# Designing a minibinder for glutaredoxin

The target is a glutaredoxin from Euryarchaeota.

Target sequence: MSLKDEMDFELRHVDGEIETDAVLFALSTCGWCKQTRMYLEMEEISYDYVYVDLTEGEEREKILAVLDKYNPDQSFPTLVLNDGKDVILGFEEEEIEAAVARA

Starting binder sequence: DEDEEELRRLLRRFLEFFLSEFEEFMKHAGSGGGPEDVEWFARFIEEQFEFFVEFMLRKLERRRRRRRRRRRRRRR

Predicted complex (target, then binder):
């Protein structure tokens, strides 16, 4: 059961030389979310993301249900990878580096 | 040189990031965004550019330290 199998909603994909299953739950107005995206891209780490504040209705409810499973506080950003084994809250370069090394 | 190629790669990534963010901004501004939205977006991008510059400087300094180590090892 892969992390992506739980995502019954649309995600934006960003390529990188280091392939991961990372999914970033974000807000379009959130500075830490943008910094997380830039860090991943500059380090060539692939990931998918969604700006939850730009969704609505049933799609948003599906996204928030998955987010709640990994982060009940539903704070942003939330980065999930390694089949859901690693959950990183906020912009944390060292934690991201460690989790990618485990992938 | 290696530093020039790394700088080009980082700048390309920042451009890709900016274009992605601009696309999202235009999708939401198309419903009647005003000058306040443009100012907010510009300020937001300036903050991201400052972050990018700091990251780039860290990457280049790490490369310079690696080059100094290799030169010391080869002078034996």
């Amino acid at each position: 059961m892969s992390l992506k199998d739980e995502m019954d909603f649309e995600l934006r994909h960003v390529d990188g030389e280091i392939e991961t299953d990372a999914v970033l739950f974000a807000l379009s107005t959130c500075g830490w979310c943008k910094q997380t995206r830039m860090y991943l891209e500059m380090e060539e780490i692939s990931y998918d993301y969604v700006y939850v504040d730009l969704t609505e209705g049933e799609e948003r409810e599906k996204i928030l249900a998955v987010l709640d499973k990994y982060n009940p506080d539903q704070s942003f950003p939330t980065l999930v990878l390694n089949d859901g084994k690693d959950v990183i809250l906020g912009f944390e370069e060292e934690e991201i580096e460690a989790a990618v090394a485990r992938a | 040189d290696e530093d020039e190629e790394e700088l080009r790669r980082l700048l390309r990534r920042f451009l890709e990031f900016f274009l992605s963010e601009f696309e999202e901004f235009m999708k939401h501004a198309g419903s009647g965004g005003g000058p306040e939205d443009v100012e907010w977006f510009a300020r937001f991008i300036e903050e991201q550019f400052e972050f990018f510059v700091e990251f780039m400087l860290r990457k280049l300094e790490r490369r310079r330290r690696r080059r100094r180590r290799r030169r010391r090892r080869r002078r034996r």

All structures and binding outcomes here come from computational prediction, not measurement.

## F17D, E21Q and R58H

In the binder's first helix, F17 packs against target K34, R37 and M38, while E21 forms salt bridges with target K34 and R37 and hydrogen-bonds to Y51. In its second helix, R58 pairs with target E93. Are F17D, E21Q and R58H predicted to improve binding, or are they a liability?

They are a severe liability, leaving no reliable pose. Lost packing and lost charge pairing could both contribute.

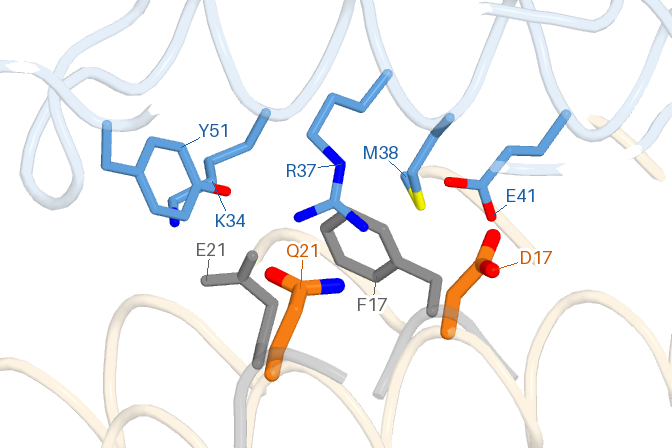
F17D and E21Q overlaid on the earlier pose near target K34, R37 and Y51, with old side chains gray, new ones orange and target residues blue. These views use one predicted model apiece and draw its polar contacts as dashes; the discussion ignores those that don't recur across predictions.

## F55L

Binder F55, in the second helix, rests against target Y39, M42 and E43. In the model, does F55L tighten or loosen the complex?

It loosens it. Leucine touches target M38, Y39 and M42 but misses E43. Binder K59 gains a hydrogen bond to the target backbone, while R9 and R13 lose theirs. The larger ring may seat the binder better.

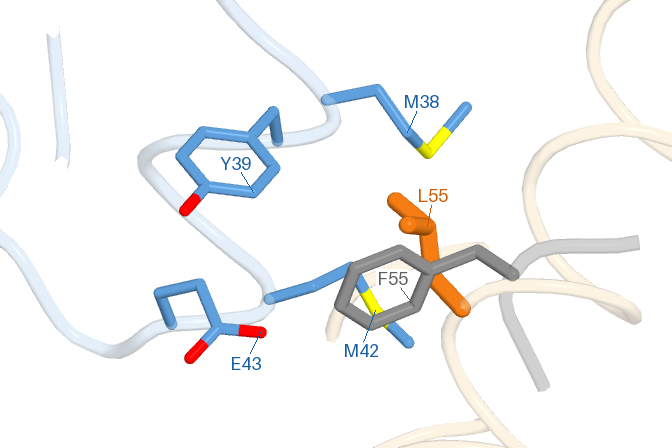
F55L beside target M38, Y39, M42 and E43.

## R9P

Binder R9, in the first helix, hydrogen-bonds to the backbone of target M42 and pairs with E44. Is the R9P candidate predicted to bind more tightly than the best design so far?

No, far more weakly, with no dependable placement. Proline cannot make those bonds and probably disrupts the helix too.

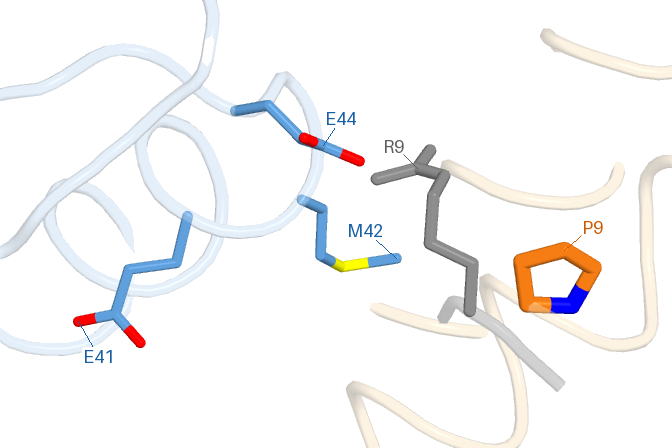
R9P near target E41, M42 and E44.

## E21A

Binder E21 ties together target K34, R37 and Y51. How does E21A change predicted affinity?

It probably lowers it sharply, and the model finds no convincing complex. Alanine offers neither charge nor hydrogen bonding, suggesting that the glutamate anchors this positive patch.

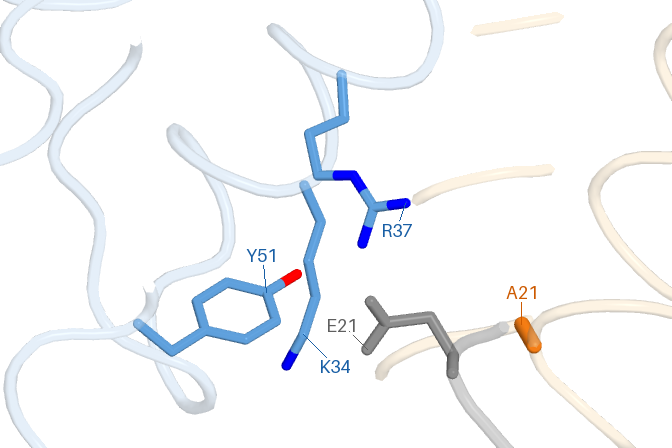
E21A facing target K34, R37 and Y51.

## F17Y

Binder F17 lies against target M38 and the long side chains of K34 and R37. Should we expect F17Y to help binding or hurt it?

It hurts badly, and the predicted pose becomes uncertain. Tyrosine only adds a hydroxyl, so the site may lack room or a partner for that polar group.

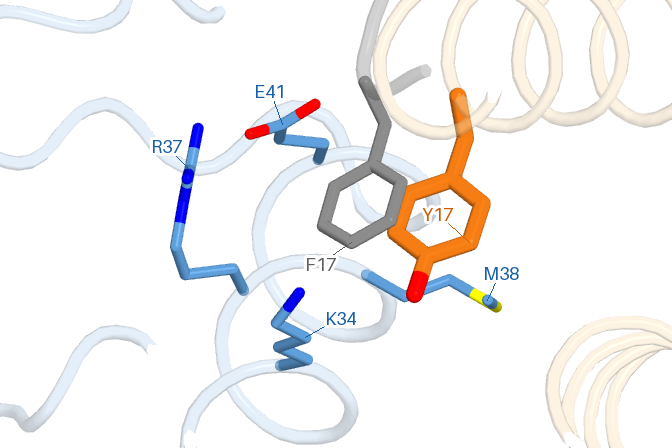
F17Y among target K34, R37, M38 and E41.

## I45M

Binder I45, in the second helix, has no lasting contact with the target. Does I45M tighten or loosen the modelled complex?

It tightens it, and I45M is carried forward. Methionine makes no consistent target contact either, so the contacts do not explain the gain.

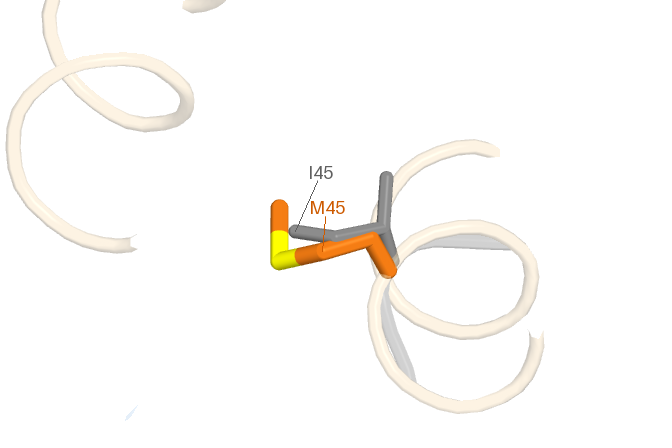
I45M, with no target residue close enough to show.

## Q48M

Binder Q48, in the second helix, packs against target K34 and M38. Is the Q48M candidate predicted to bind more tightly than the best design so far?

No, much more weakly. Methionine adds contact with target Q35, but binder R13 and S20 lose hydrogen bonds to target D15 and R12, respectively. In this background it may shift the first helix.

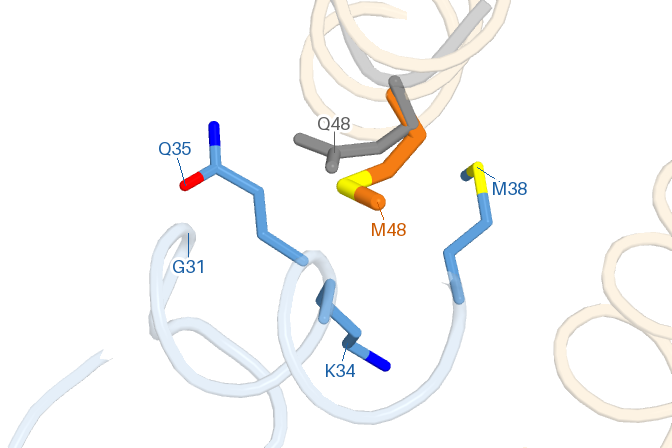
Q48M beside target G31, K34, Q35 and M38.

## R9Y, F17I and E23L

In the binder's first helix, R9 engages target M42 and E44, F17 covers K34, R37 and M38, and E23 only grazes R12. How do R9Y, F17I and E23L change expected affinity?

They probably reduce it greatly, and no trustworthy pose emerges. Removing both a salt bridge and the ring is a plausible cause, though the effects cannot be separated.

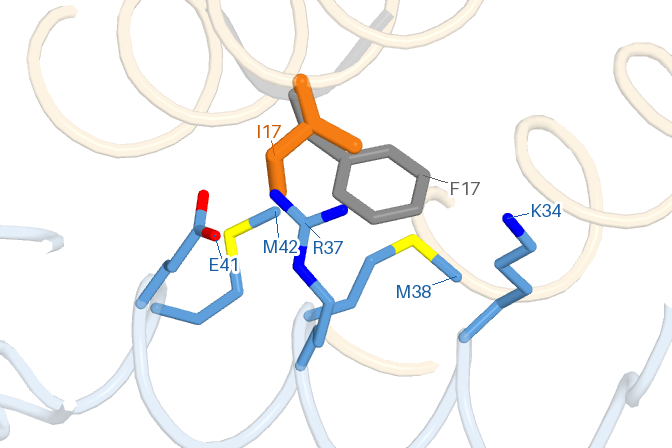
F17I overlaid on the earlier pose near target K34, R37 and M38.

## G32S

Binder G32 sits in the loop between the helices, without stable target contact. Is G32S a predicted improvement or a liability?

Neither; it is about neutral and is not kept. Serine also stays off the target. Binder S20 loses hydrogen bonds to target R12 and Y49, which suggests they are dispensable here.

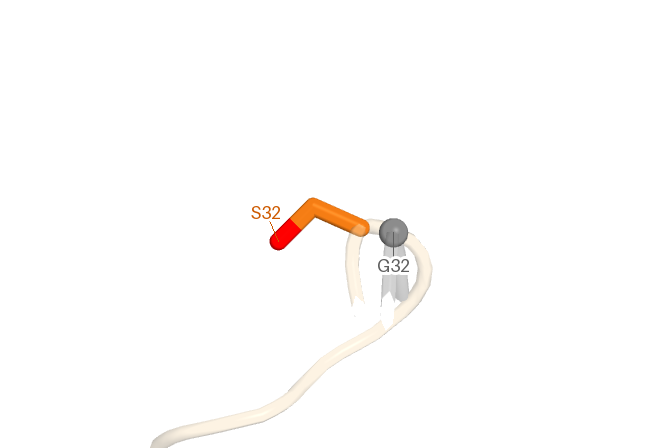
G32S, with no target residue near enough to draw.

## F52L

Binder F52, in the second helix, leans on target M42. In the model, does F52L tighten or loosen the complex?

It loosens it. Leucine still reaches target M42, but binder F44 loses contact with target G31. The ring's bulk may help position the helix.

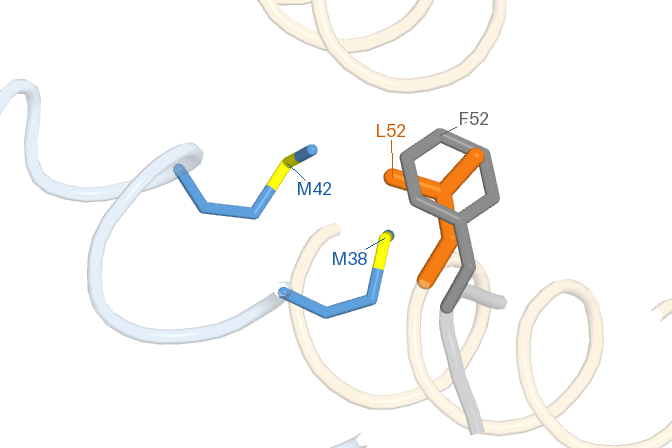
F52L next to target M38 and M42.

## F17L, E21M and F44I

Binder F17 and E21 both engage target K34 and R37, while F44, in the second helix, touches target G31 and K34. Is a candidate with F17L, E21M and F44I predicted to bind more tightly?

No, far more weakly, without a credible pose. Hydrophobic side chains cannot replace the salt bridges, though any of these mutations may contribute.

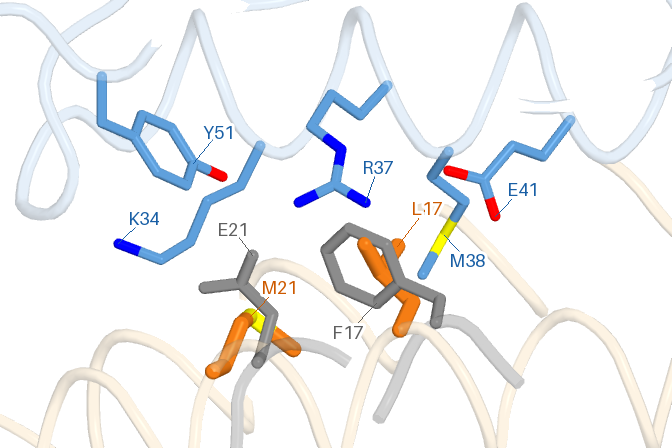
F17L and E21M near target K34, R37, M38 and Y51.

## F44L

Binder F44 packs on target G31 and K34 at the start of a target helix. How does F44L change predicted affinity?

It probably raises it, and F44L joins I45M in the best design so far. Leucine keeps target K34 and gives up G31, while binder S20 loses its bond to target R12. A smaller side chain may fit better, but no new contact explains the gain.

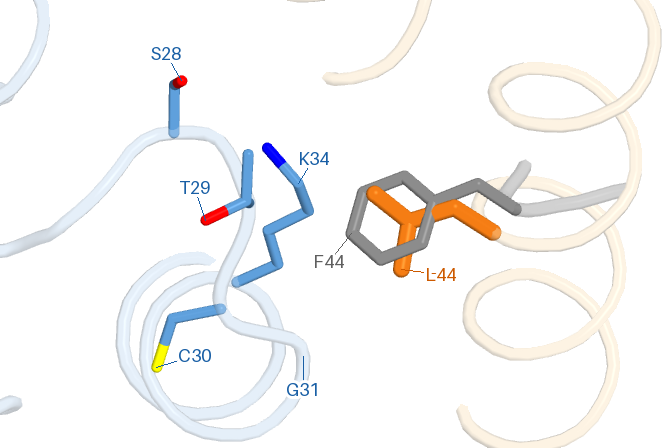
F44L beside target T29, C30, G31 and K34.

## W40H, F55L and K59R

Along the binder's second helix, W40 touches target T29, F55 covers Y39, M42 and E43, and K59 pairs with E43. Are W40H, F55L and K59R expected to benefit or hinder binding?

Neither, so they are not kept. Histidine retains target T29, leucine again trades E43 for M38, and arginine keeps the salt bridge while bonding to the M42 backbone. Binder Q48 also gains hydrogen bonds to the backbone of target G31 and Q35. These changes may offset the cost of F55L seen earlier.

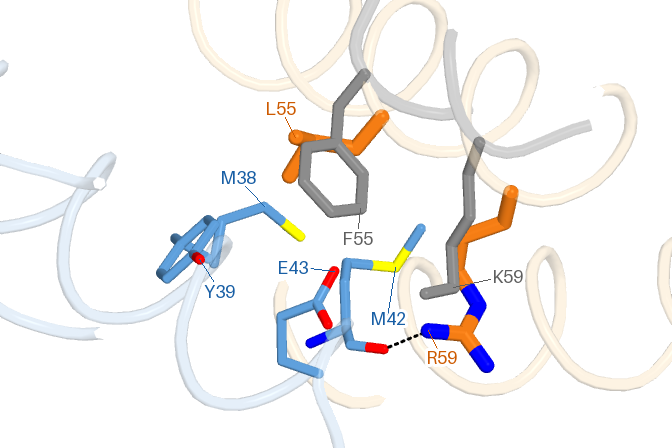
F55L and K59R near target Y39, M42 and E43.

## F17T, E21A and R62V

Binder F17 and E21 share target K34 and R37, whereas R62, in the second helix, makes no regular target contact. Do F17T, E21A and R62V tighten or loosen the modelled complex?

They loosen it drastically, and no clear pose remains. E21A was very damaging alone, so this says little about the other mutations.

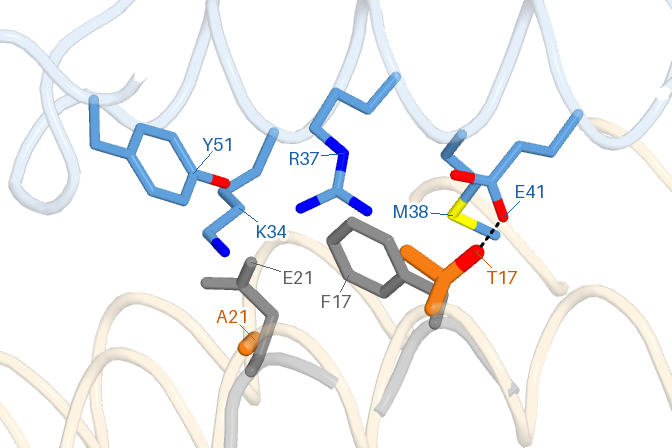
F17T and E21A facing target K34, R37, M38 and Y51.

## E6F

Binder E6, early in the first helix, has no persistent target contact. Is the E6F candidate predicted to bind more tightly than the best design so far?

No, more weakly. Phenylalanine finds no steady partner. Despite some contacts gained elsewhere, binder R9 and R13 lose hydrogen bonds to the target backbone, so the harm may be indirect.

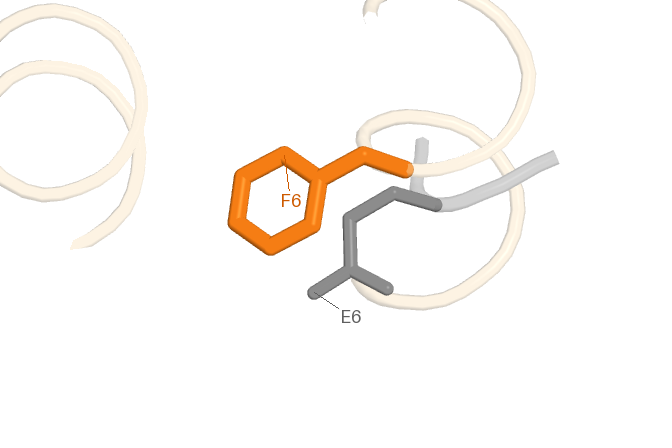
E6F, with no target residue within drawing range.

## F17M

Binder F17 spans target K34, R37 and M38. What does F17M do to predicted affinity?

It probably lowers it steeply. Methionine holds target K34 and M38 but loses R37, and binder F52 picks up target M38 as Q48 releases it. Hydrophobicity alone seems insufficient without the flat ring.

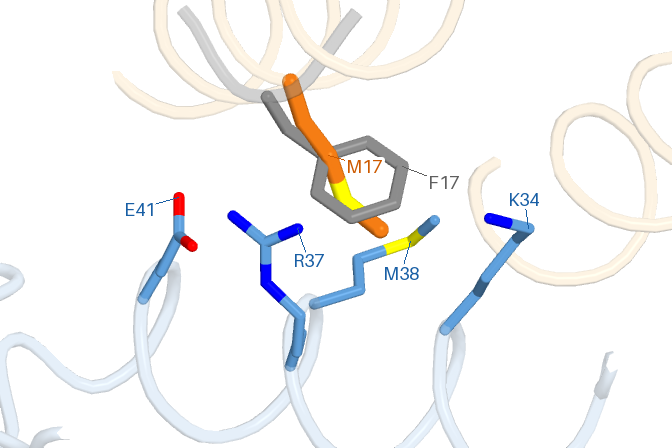
F17M among target K34, R37, M38 and E41.

## E24I, W40H and Q48M

Binder E24, in the first helix, pairs with target R12 and touches L54. Binder W40 meets target T29, and Q48 packs on K34 and M38. Are E24I, W40H and Q48M predicted to improve binding, or are they a liability?

They improve it, and all are kept. Isoleucine packs against target R12 and Y51, histidine retains T29, and methionine adds Q35. Hydrophobic packing on the target's strands may outweigh the lost salt bridge, but no mutation can take sole credit. Q48M was very harmful earlier, before F44L and these partners, so its effect probably depends on context.

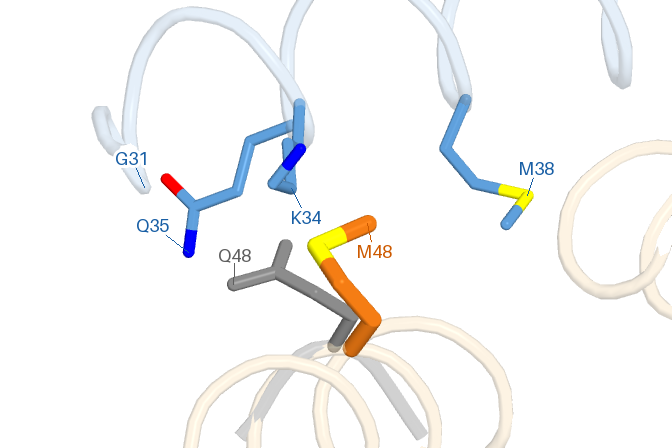
Q48M near target G31, K34, Q35 and M38.

## The final design

The best design overall carries E24I, W40H, F44L, I45M and Q48M. It is predicted to bind far better than the starting design, with a confidently modelled interface.

Final sequence: DEDEEELRRLLRRFLEFFLSEFEIFMKHAGSGGGPEDVEHFARLMEEMFEFFVEFMLRKLERRRRRRRRRRRRRRR

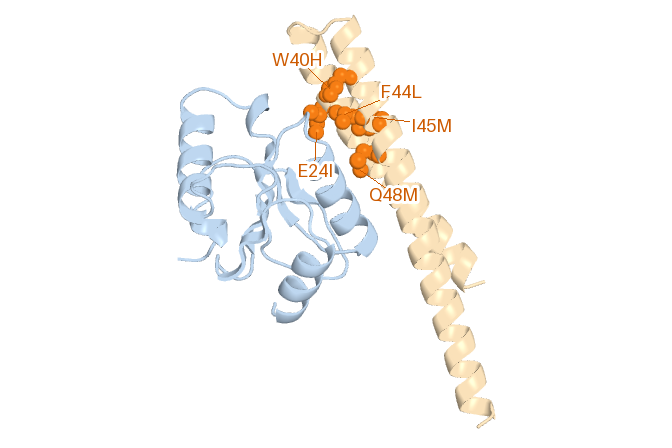
The final complex, with the target pale blue, the binder pale orange and the mutated side chains as orange spheres.

## What this target wants from a binder

The predictions favor phenylalanine at binder position 17, against target K34, R37 and M38, and glutamate at 21, facing K34, R37 and Y51. Every candidate altering either fares far worse. They also favor phenylalanine over leucine at binder positions 52 and 55, around target M42, and retain arginines at 9 and 13 beside target E44.

Leucine at binder position 44 and methionine at 45 each help in the model, and in the final complex they touch target T29 and K34, respectively. Binder I24, H40 and M48 are supported only as a set.

The predictions argue against proline at binder position 9, phenylalanine at 6, Q48M on its own, and even conservative substitutes for F17.